The target was an adhesin from Photorhabdus heterorhabditis.

Target sequence: MQQQGKDTLSLTTRRLDNQRGTLAGNGNLNLKATTVDNRHGHIVAADKGSLTLAAKDTLDNQSGRLEAGNALQLRASQLNNSQGSIVAAGDSATLTVGKAIQNAHGHLEAKTRGIK

Starting antibody Fv, with heavy and light chains each numbered sequentially: VH: DVQLQESGPSLVKPSQTLSLTCSVTGDSSSRFGRSWIRKFPGNRLEYMGYVYYSGSTLYNPSLKSRISITRDTSKNQYYLDLNSVTTEDTATYYCANARLSYWGQGTLVTVSA VL: DIVLTQSPATLSVTPGNSVSLSCRASQSVLISLHWYQQKSHESPRLLIKFAKFPRSGIPSRFSGSGSGTDFTLSINSVETEDFGMYFCQQDTRFPFTFGGGTKLEIK

Modelled complex:
Amino acid sequence: MQQQGKDTLSLTTRRLDNQRGTLAGNGNLNLKATTVDNRHGHIVAADKGSLTLAAKDTLDNQSGRLEAGNALQLRASQLNNSQGSIVAAGDSATLTVGKAIQNAHGHLEAKTRGIK
Amino acid sequence: DVQLQESGPSLVKPSQTLSLTCSVTGDSSSRFGRSWIRKFPGNRLEYMGYVYYSGSTLYNPSLKSRISITRDTSKNQYYLDLNSVTTEDTATYYCANARLSYWGQGTLVTVSA
Amino acid sequence: DIVLTQSPATLSVTPGNSVSLSCRASQSVLISLHWYQQKSHESPRLLIKFAKFPRSGIPSRFSGSGSGTDFTLSINSVETEDFGMYFCQQDTRFPFTFGGGTKLEIK
């Protein structure tokens, strides 16, 4: 029979530019790009949704907000979370960053945290 | 589900320190911080501050250096101290999780001579 | 601080009718605006998070809209258990702040 559930929004692009913008859903968000610019932006998988965000190169979350109602996975070569917020409200947050993290005055909160 | 319960004295004299405890049950593996909020007579809500699981804090500047929020993670308890109280600190005090999705029942504290 | 202004202060309604409650922010909070209900002798209850996403278990008659500075909570076909106080709250910038509330009461 047909199952009911929240949709998963998947997006693959070269540049994801969400500066001062909003990208939100009540289900899972699966976002892949070469570069992600979320400065002053909000990317939210609300309620019980999980956020997977993979940037092949840079993920810029300065003064931005990345939040999942459940779990959050971030991948990038470079991550800048200065003055930014990364929150997994229901489960774990896993950050896999290949080269560098900047996090001056940044916030990371989850049930469990993994930074690799 | 997470449950939060505030406890402490209901009457505090001016100039003394108001001390409350938030006891948390229901999710023993949780590593989230906790918030304190108060509701004044007349239905005005004020966010007082937050303590991260690590022990670091954020305090509303309106409370200046009068506020202290601490925790004991082995007891899953979170503490609010508000010193030098006046009658204007009379309010119902709540603890909550960081997202304010779970609130305690609240405890009325009256500051009176 | 970001000031949230709620209007009207009191809203009288006959059960079965629909209402809209307004929350206006002094500066943009993007979508980080949340709605709470507080009935007499109860703690605040989160209804809507991030402007428009209902918490699990909230009746479908509650909905939220808006972004930036202007936000609305809508209640279709108000029921008798809906009467009480409604607050908006922002968590974009510390200190987090609440609106002054709208009292929903029976007409």

All structures were predicted, and every binding outcome was computed from their interfaces rather than measured.

The first variant combined heavy S29->I + light F50->L + light D91->E. Heavy S29 grazed target K111, light F50 in CDR-L2 lay against target V44, R65 and E67, and light D91 in CDR-L3 formed a salt bridge with R65. It ranked worse than its parent, the starting design. No reliable pose emerged, although losing the ring or lengthening the acid may have disturbed the fit around R65.

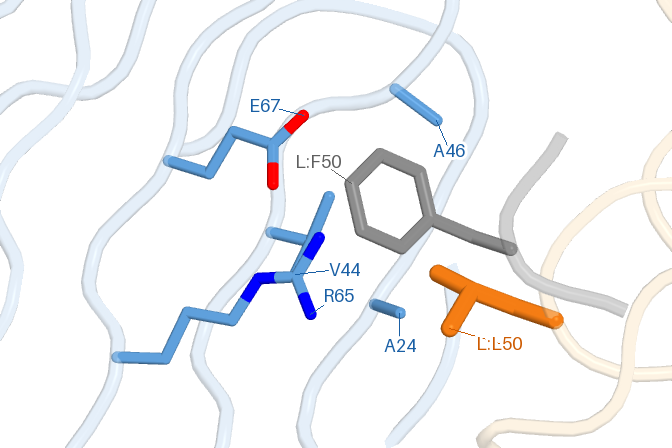
Light F50->L near target V44, R65 and E67, with the old side chain gray, the new one orange and target residues blue. Each close-up shows one of several predicted models, with close polar atoms joined by dashes; some don't hold up in repeat predictions, and the text doesn't count them.

Heavy G33->E altered a CDR-H1 glycine that just reached target E109. The mutation was expected to hurt binding. Its placement was uncertain, but a glutamate so near another would plausibly be repelled.

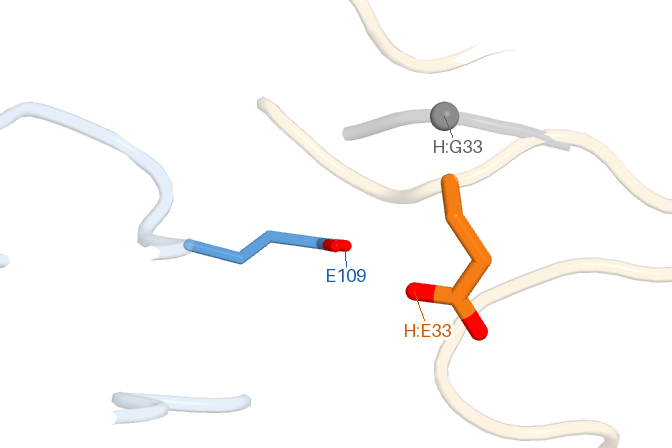
Heavy G33->E beside target E109, with the variant laid onto the parent's pose.

In heavy F32->N + heavy R99->A + light R55->N, heavy F32 had covered target A89, E109, A110 and K111, heavy R99 in CDR-H3 had rested on V87 and A89, and light R55 had brushed D47. The variant underperformed in silico and had no dependable pose. Shortening both side chains over target A89 may have sacrificed nonpolar packing.

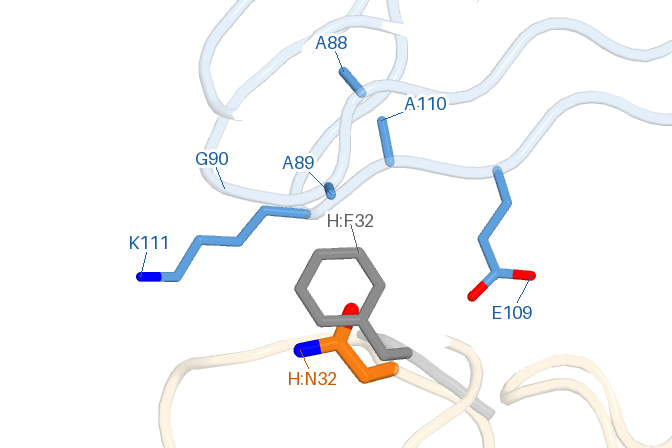
Heavy F32->N near target A89 and E109 to K111, superposed on the parent's pose.

Light K52->A shortened a CDR-L2 lysine with no lasting target contact. This variant ranked better and became the parent. The alanine only skimmed target Q2 and Q4, so the benefit may have come from removing a long, charged side chain at the interface's edge.

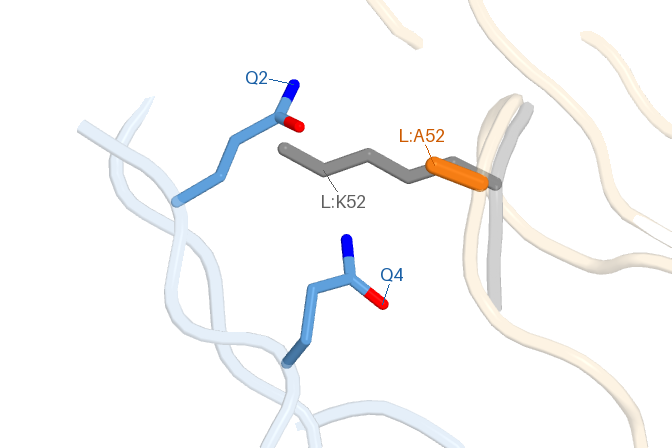
Light K52->A beside target Q2 and Q4.

Next came heavy R31->S + heavy Y52->L + light S32->Y. Heavy R31 had grazed target A110 and K111, heavy Y52 in CDR-H2 had hydrogen-bonded to H107 and leaned on H107 and E109, and light S32 in CDR-L1 had hydrogen-bonded to H42 and R65. By the model, binding became far less likely. No pose could be trusted, but leucine lacks tyrosine's hydroxyl, and a ring may have crowded the serine's site.

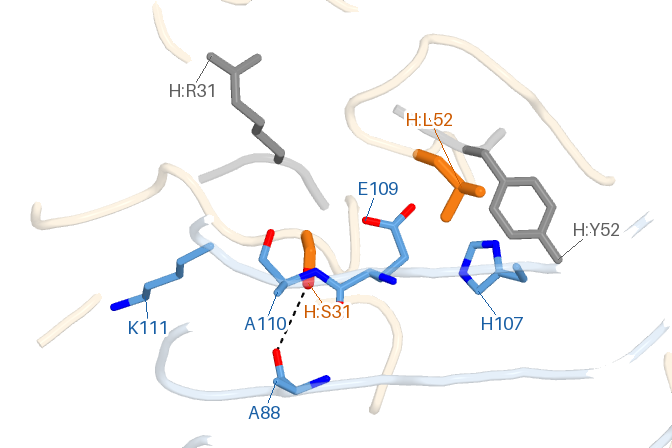
Heavy R31->S and Y52->L near target H107, E109, A110 and K111.

Heavy A98->S + light F94->R changed both CDR3 loops. Heavy A98 was in slight contact with target E109, while light F94 had no steady partner. The pair ranked far better and was carried forward. Heavy S98 hydrogen-bonded to E109, as suits a small hydroxyl beside a carboxylate. Light R94 still found no steady partner, but neither mutation was tested alone, so the credit could not be divided.

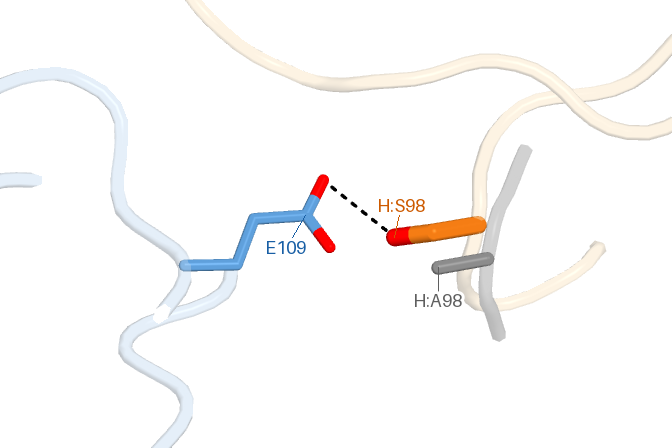
Heavy A98->S beside target E109.

Heavy R31->L + heavy Y50->H + light D91->Q replaced the arginine near target A110 and K111, a CDR-H2 tyrosine that lay on H107 and hydrogen-bonded to E109, and the aspartate paired with R65. The variant ranked far worse. The pose shifted, heavy L31 and H50 lost steady contact, and neutral light Q91 merely brushed R65. Heavy G33, Y52 and S98 also lost their hydrogen bonds, suggesting that the polar contacts depended on one another.

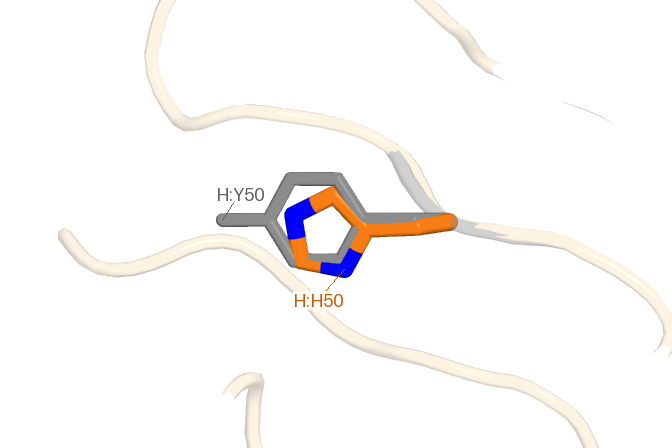
Heavy Y50->H, with the parent laid onto the variant's pose.

With heavy R31->F + heavy Y52->N, the light touch on target A110 and K111 and the tyrosine's bond to H107 were both in play. The model judged this variant less likely to bind. Heavy F31 settled against target K111 and R113, but heavy N52, probably too short, made no steady contact, and heavy Y50 lost its bond to E109. New contacts toward R113 apparently did not compensate.

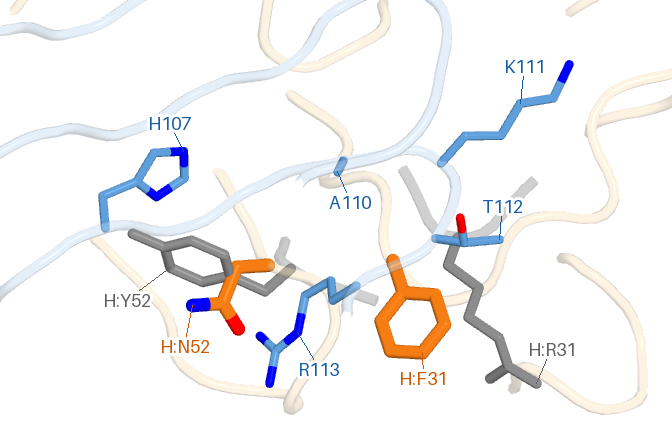
Heavy R31->F and Y52->N near target H107, K111 and R113.

Light V29->L + light P54->L + light T92->Q changed one residue in each light CDR. V29 and T92 had skimmed target H42, and P54 had skimmed Q4, N26 and D47. The variant outperformed its parent in silico and replaced it. Light L29 remained marginal, but L54 made a backbone hydrogen bond to target N26 and Q92 hydrogen-bonded to H42. Replacing proline frees a backbone NH, and glutamine reaches farther than threonine, so either could have contributed.

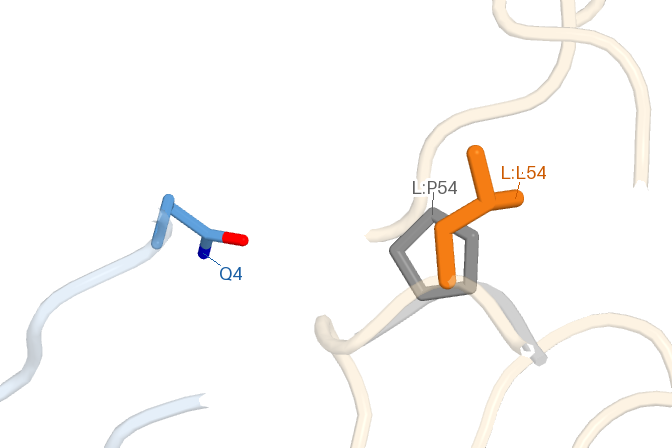
Light P54->L near target Q4.

Heavy R31->Y + light I31->K followed. In this parent, heavy R31 bonded backbone to backbone with target K111, while light I31 nestled against T22, H42 and V44, with a backbone bond to H42. The mutations were expected to hurt. Heavy Y31 bonded to the backbone of target A110 instead and lay on T112 and R113. Light K31 lost steady contact, and neighboring L30 left G41 and H42. A charged side chain probably suited this partly nonpolar strand surface poorly.

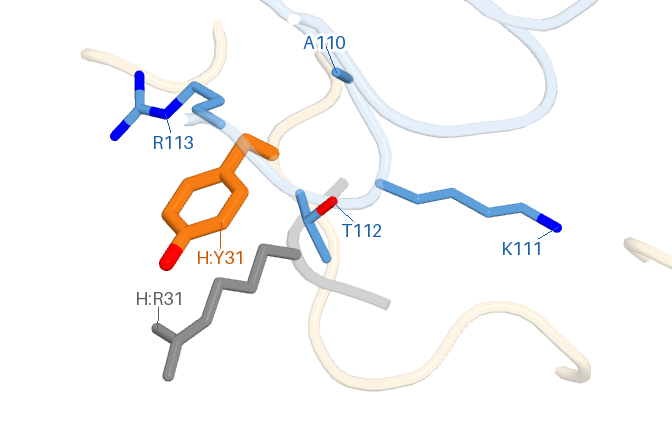
Heavy R31->Y beside target A110 to R113.

Heavy F32->G + heavy S98->T + light S32->K replaced the ring over target A89 and E109 to K111, a serine now only grazing E109, and the serine bonded to H42 and R65. This combination ranked far worse. Heavy G32 held no steady contact, T98 stayed marginal, and light K32 rested on H42 without the serine's bonds. Glycine may have loosened CDR-H1, and lysine brought positive charge toward target R65.

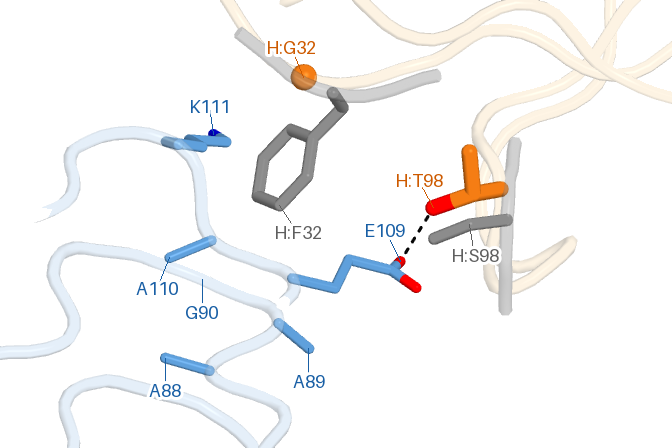
Heavy F32->G and S98->T near target A89 and E109 to K111.

Heavy F32->T + heavy L58->I + light S32->A revisited the same ring and light-chain serine, along with a leucine that brushed target H107. The ranking was about unchanged, and the parent was kept. Heavy T32 still met E109 and A110, I58 lost contact, and light A32 only grazed H42 and R65. Heavy D27 gained a salt bridge to target K111, perhaps offsetting the losses. Neither the ring nor the serine's hydroxyl appeared indispensable.

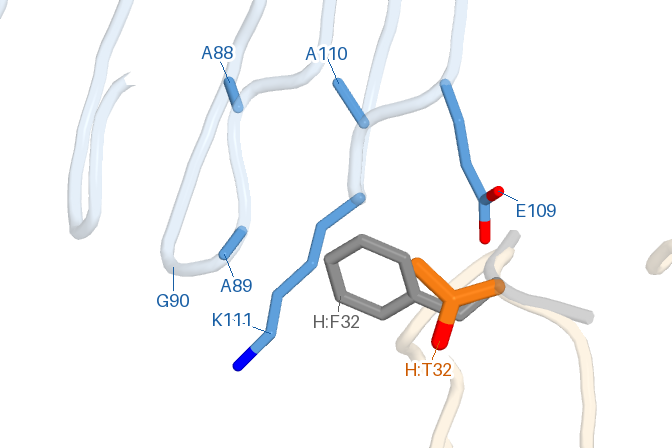
Heavy F32->T near target A89 and E109 to K111.

In heavy G33->T + light F50->W + light F53->H, the glycine's backbone had bonded to target E109, F50 had covered V44, R65 and E67, and F53 had spread over Q4, A24, G25, N26 and A46. The variant underperformed by a wide margin in silico. Yet light W50 kept the same partners, light H53 added a bond to N26, and heavy T33 added one to E109. Heavy R31, Y50 and Y52 lost their hydrogen bonds, so added bulk may have displaced the heavy chain.

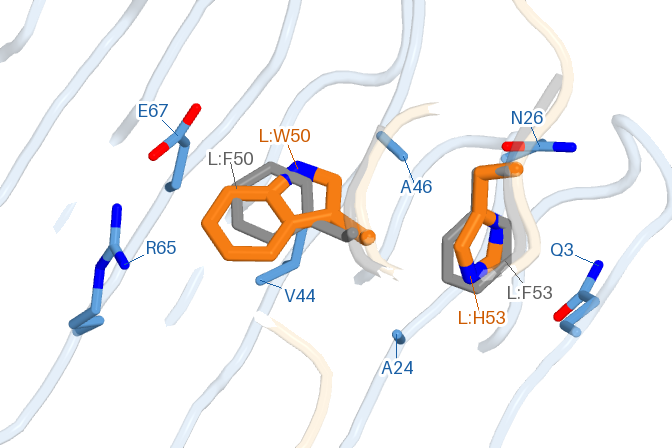
Light F53->H and F50->W near target A24, N26, V44, R65 and E67.

Heavy G33->E + light R93->G changed that glycine again, together with an arginine lacking steady target contact. The variant ranked worse. Heavy E33 pressed against the like charge of target E109, heavy F32 came away from E109 and A110, and light G93 found no partner. This supported the repulsion inferred for G33->E alone.

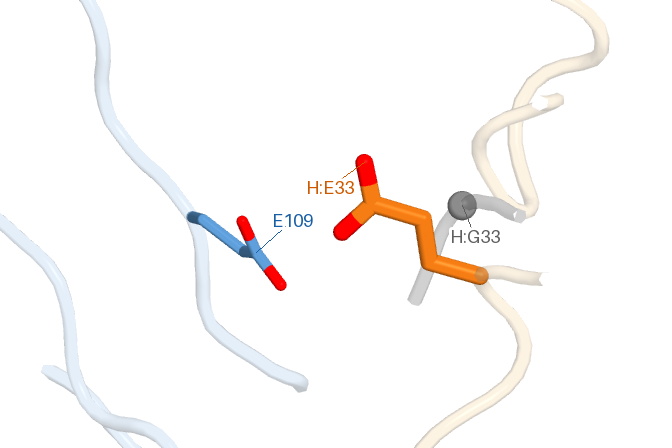
Heavy G33->E beside target E109.

Light A52->P + light D91->W replaced the alanine near target Q2 and Q4 and the aspartate paired with R65. The model made this variant far less likely to bind. Light P52 leaned on Q4 and W91 on H42 and R65, but the salt bridge was gone, as were the bond from light S32 to R65 and some packing by light L30 and I31. A bulky neutral ring seemed a poor substitute for a compact acid.

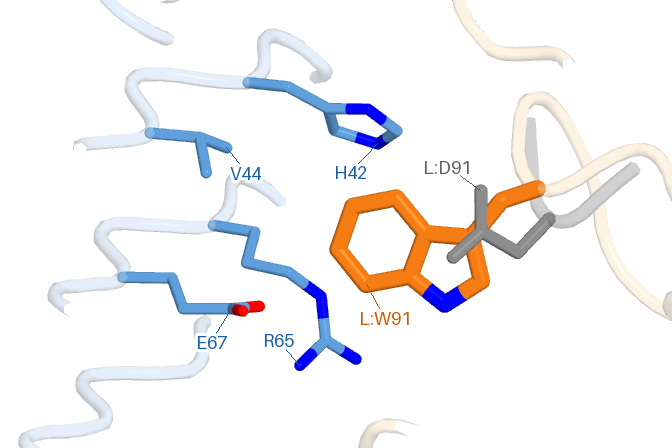
Light D91->W near target H42 and R65, with the parent laid onto the variant's pose.

The best design carried heavy A98->S and light V29->L + K52->A + P54->L + T92->Q + F94->R. It ranked far better than the start, with a confidently predicted interface.

Final sequence: VH: DVQLQESGPSLVKPSQTLSLTCSVTGDSSSRFGRSWIRKFPGNRLEYMGYVYYSGSTLYNPSLKSRISITRDTSKNQYYLDLNSVTTEDTATYYCANSRLSYWGQGTLVTVSA VL: DIVLTQSPATLSVTPGNSVSLSCRASQSLLISLHWYQQKSHESPRLLIKFAAFLRSGIPSRFSGSGSGTDFTLSINSVETEDFGMYFCQQDQRRPFTFGGGTKLEIK

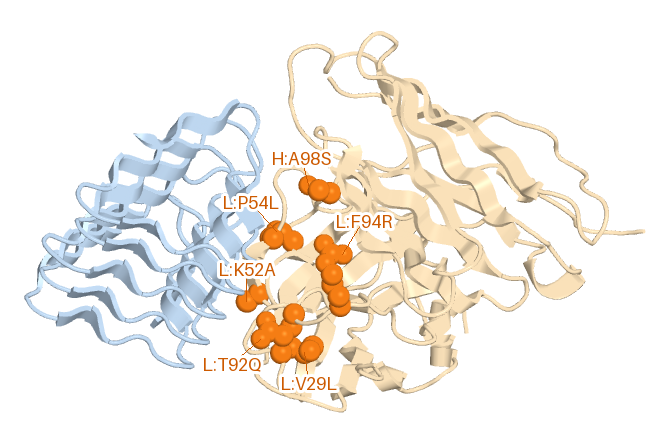
The final complex, with the target pale blue, the binder pale orange and side chains differing from the start as orange spheres.

Overall, the predictions favored a binder spanning neighboring patches of the target's strands. Around target H107 and E109, they favored hydrogen-bonding tyrosines at heavy 50 and 52, glycine at heavy 33 and possibly serine at heavy 98. Heavy F32 covered the adjacent loops, although threonine was tolerated in one combination. Target R65 was best met by aspartate at light 91, with a small residue at light 32, while heavy R99 paired with target E67.

Nonpolar light L30, I31, F50 and F53 covered the surface around target H42, V44 and A24. At its rim, the predictions favored alanine over lysine at light 52 and, as part of one combination, leucine at light 54 and glutamine at light 92. They disfavored an acid facing target E109, lysine at light 31, bulk at light 32, and trading the bonds to H107, E109 or R65 for contacts elsewhere. Most of these preferences came from combined mutations and remained inferences about individual positions.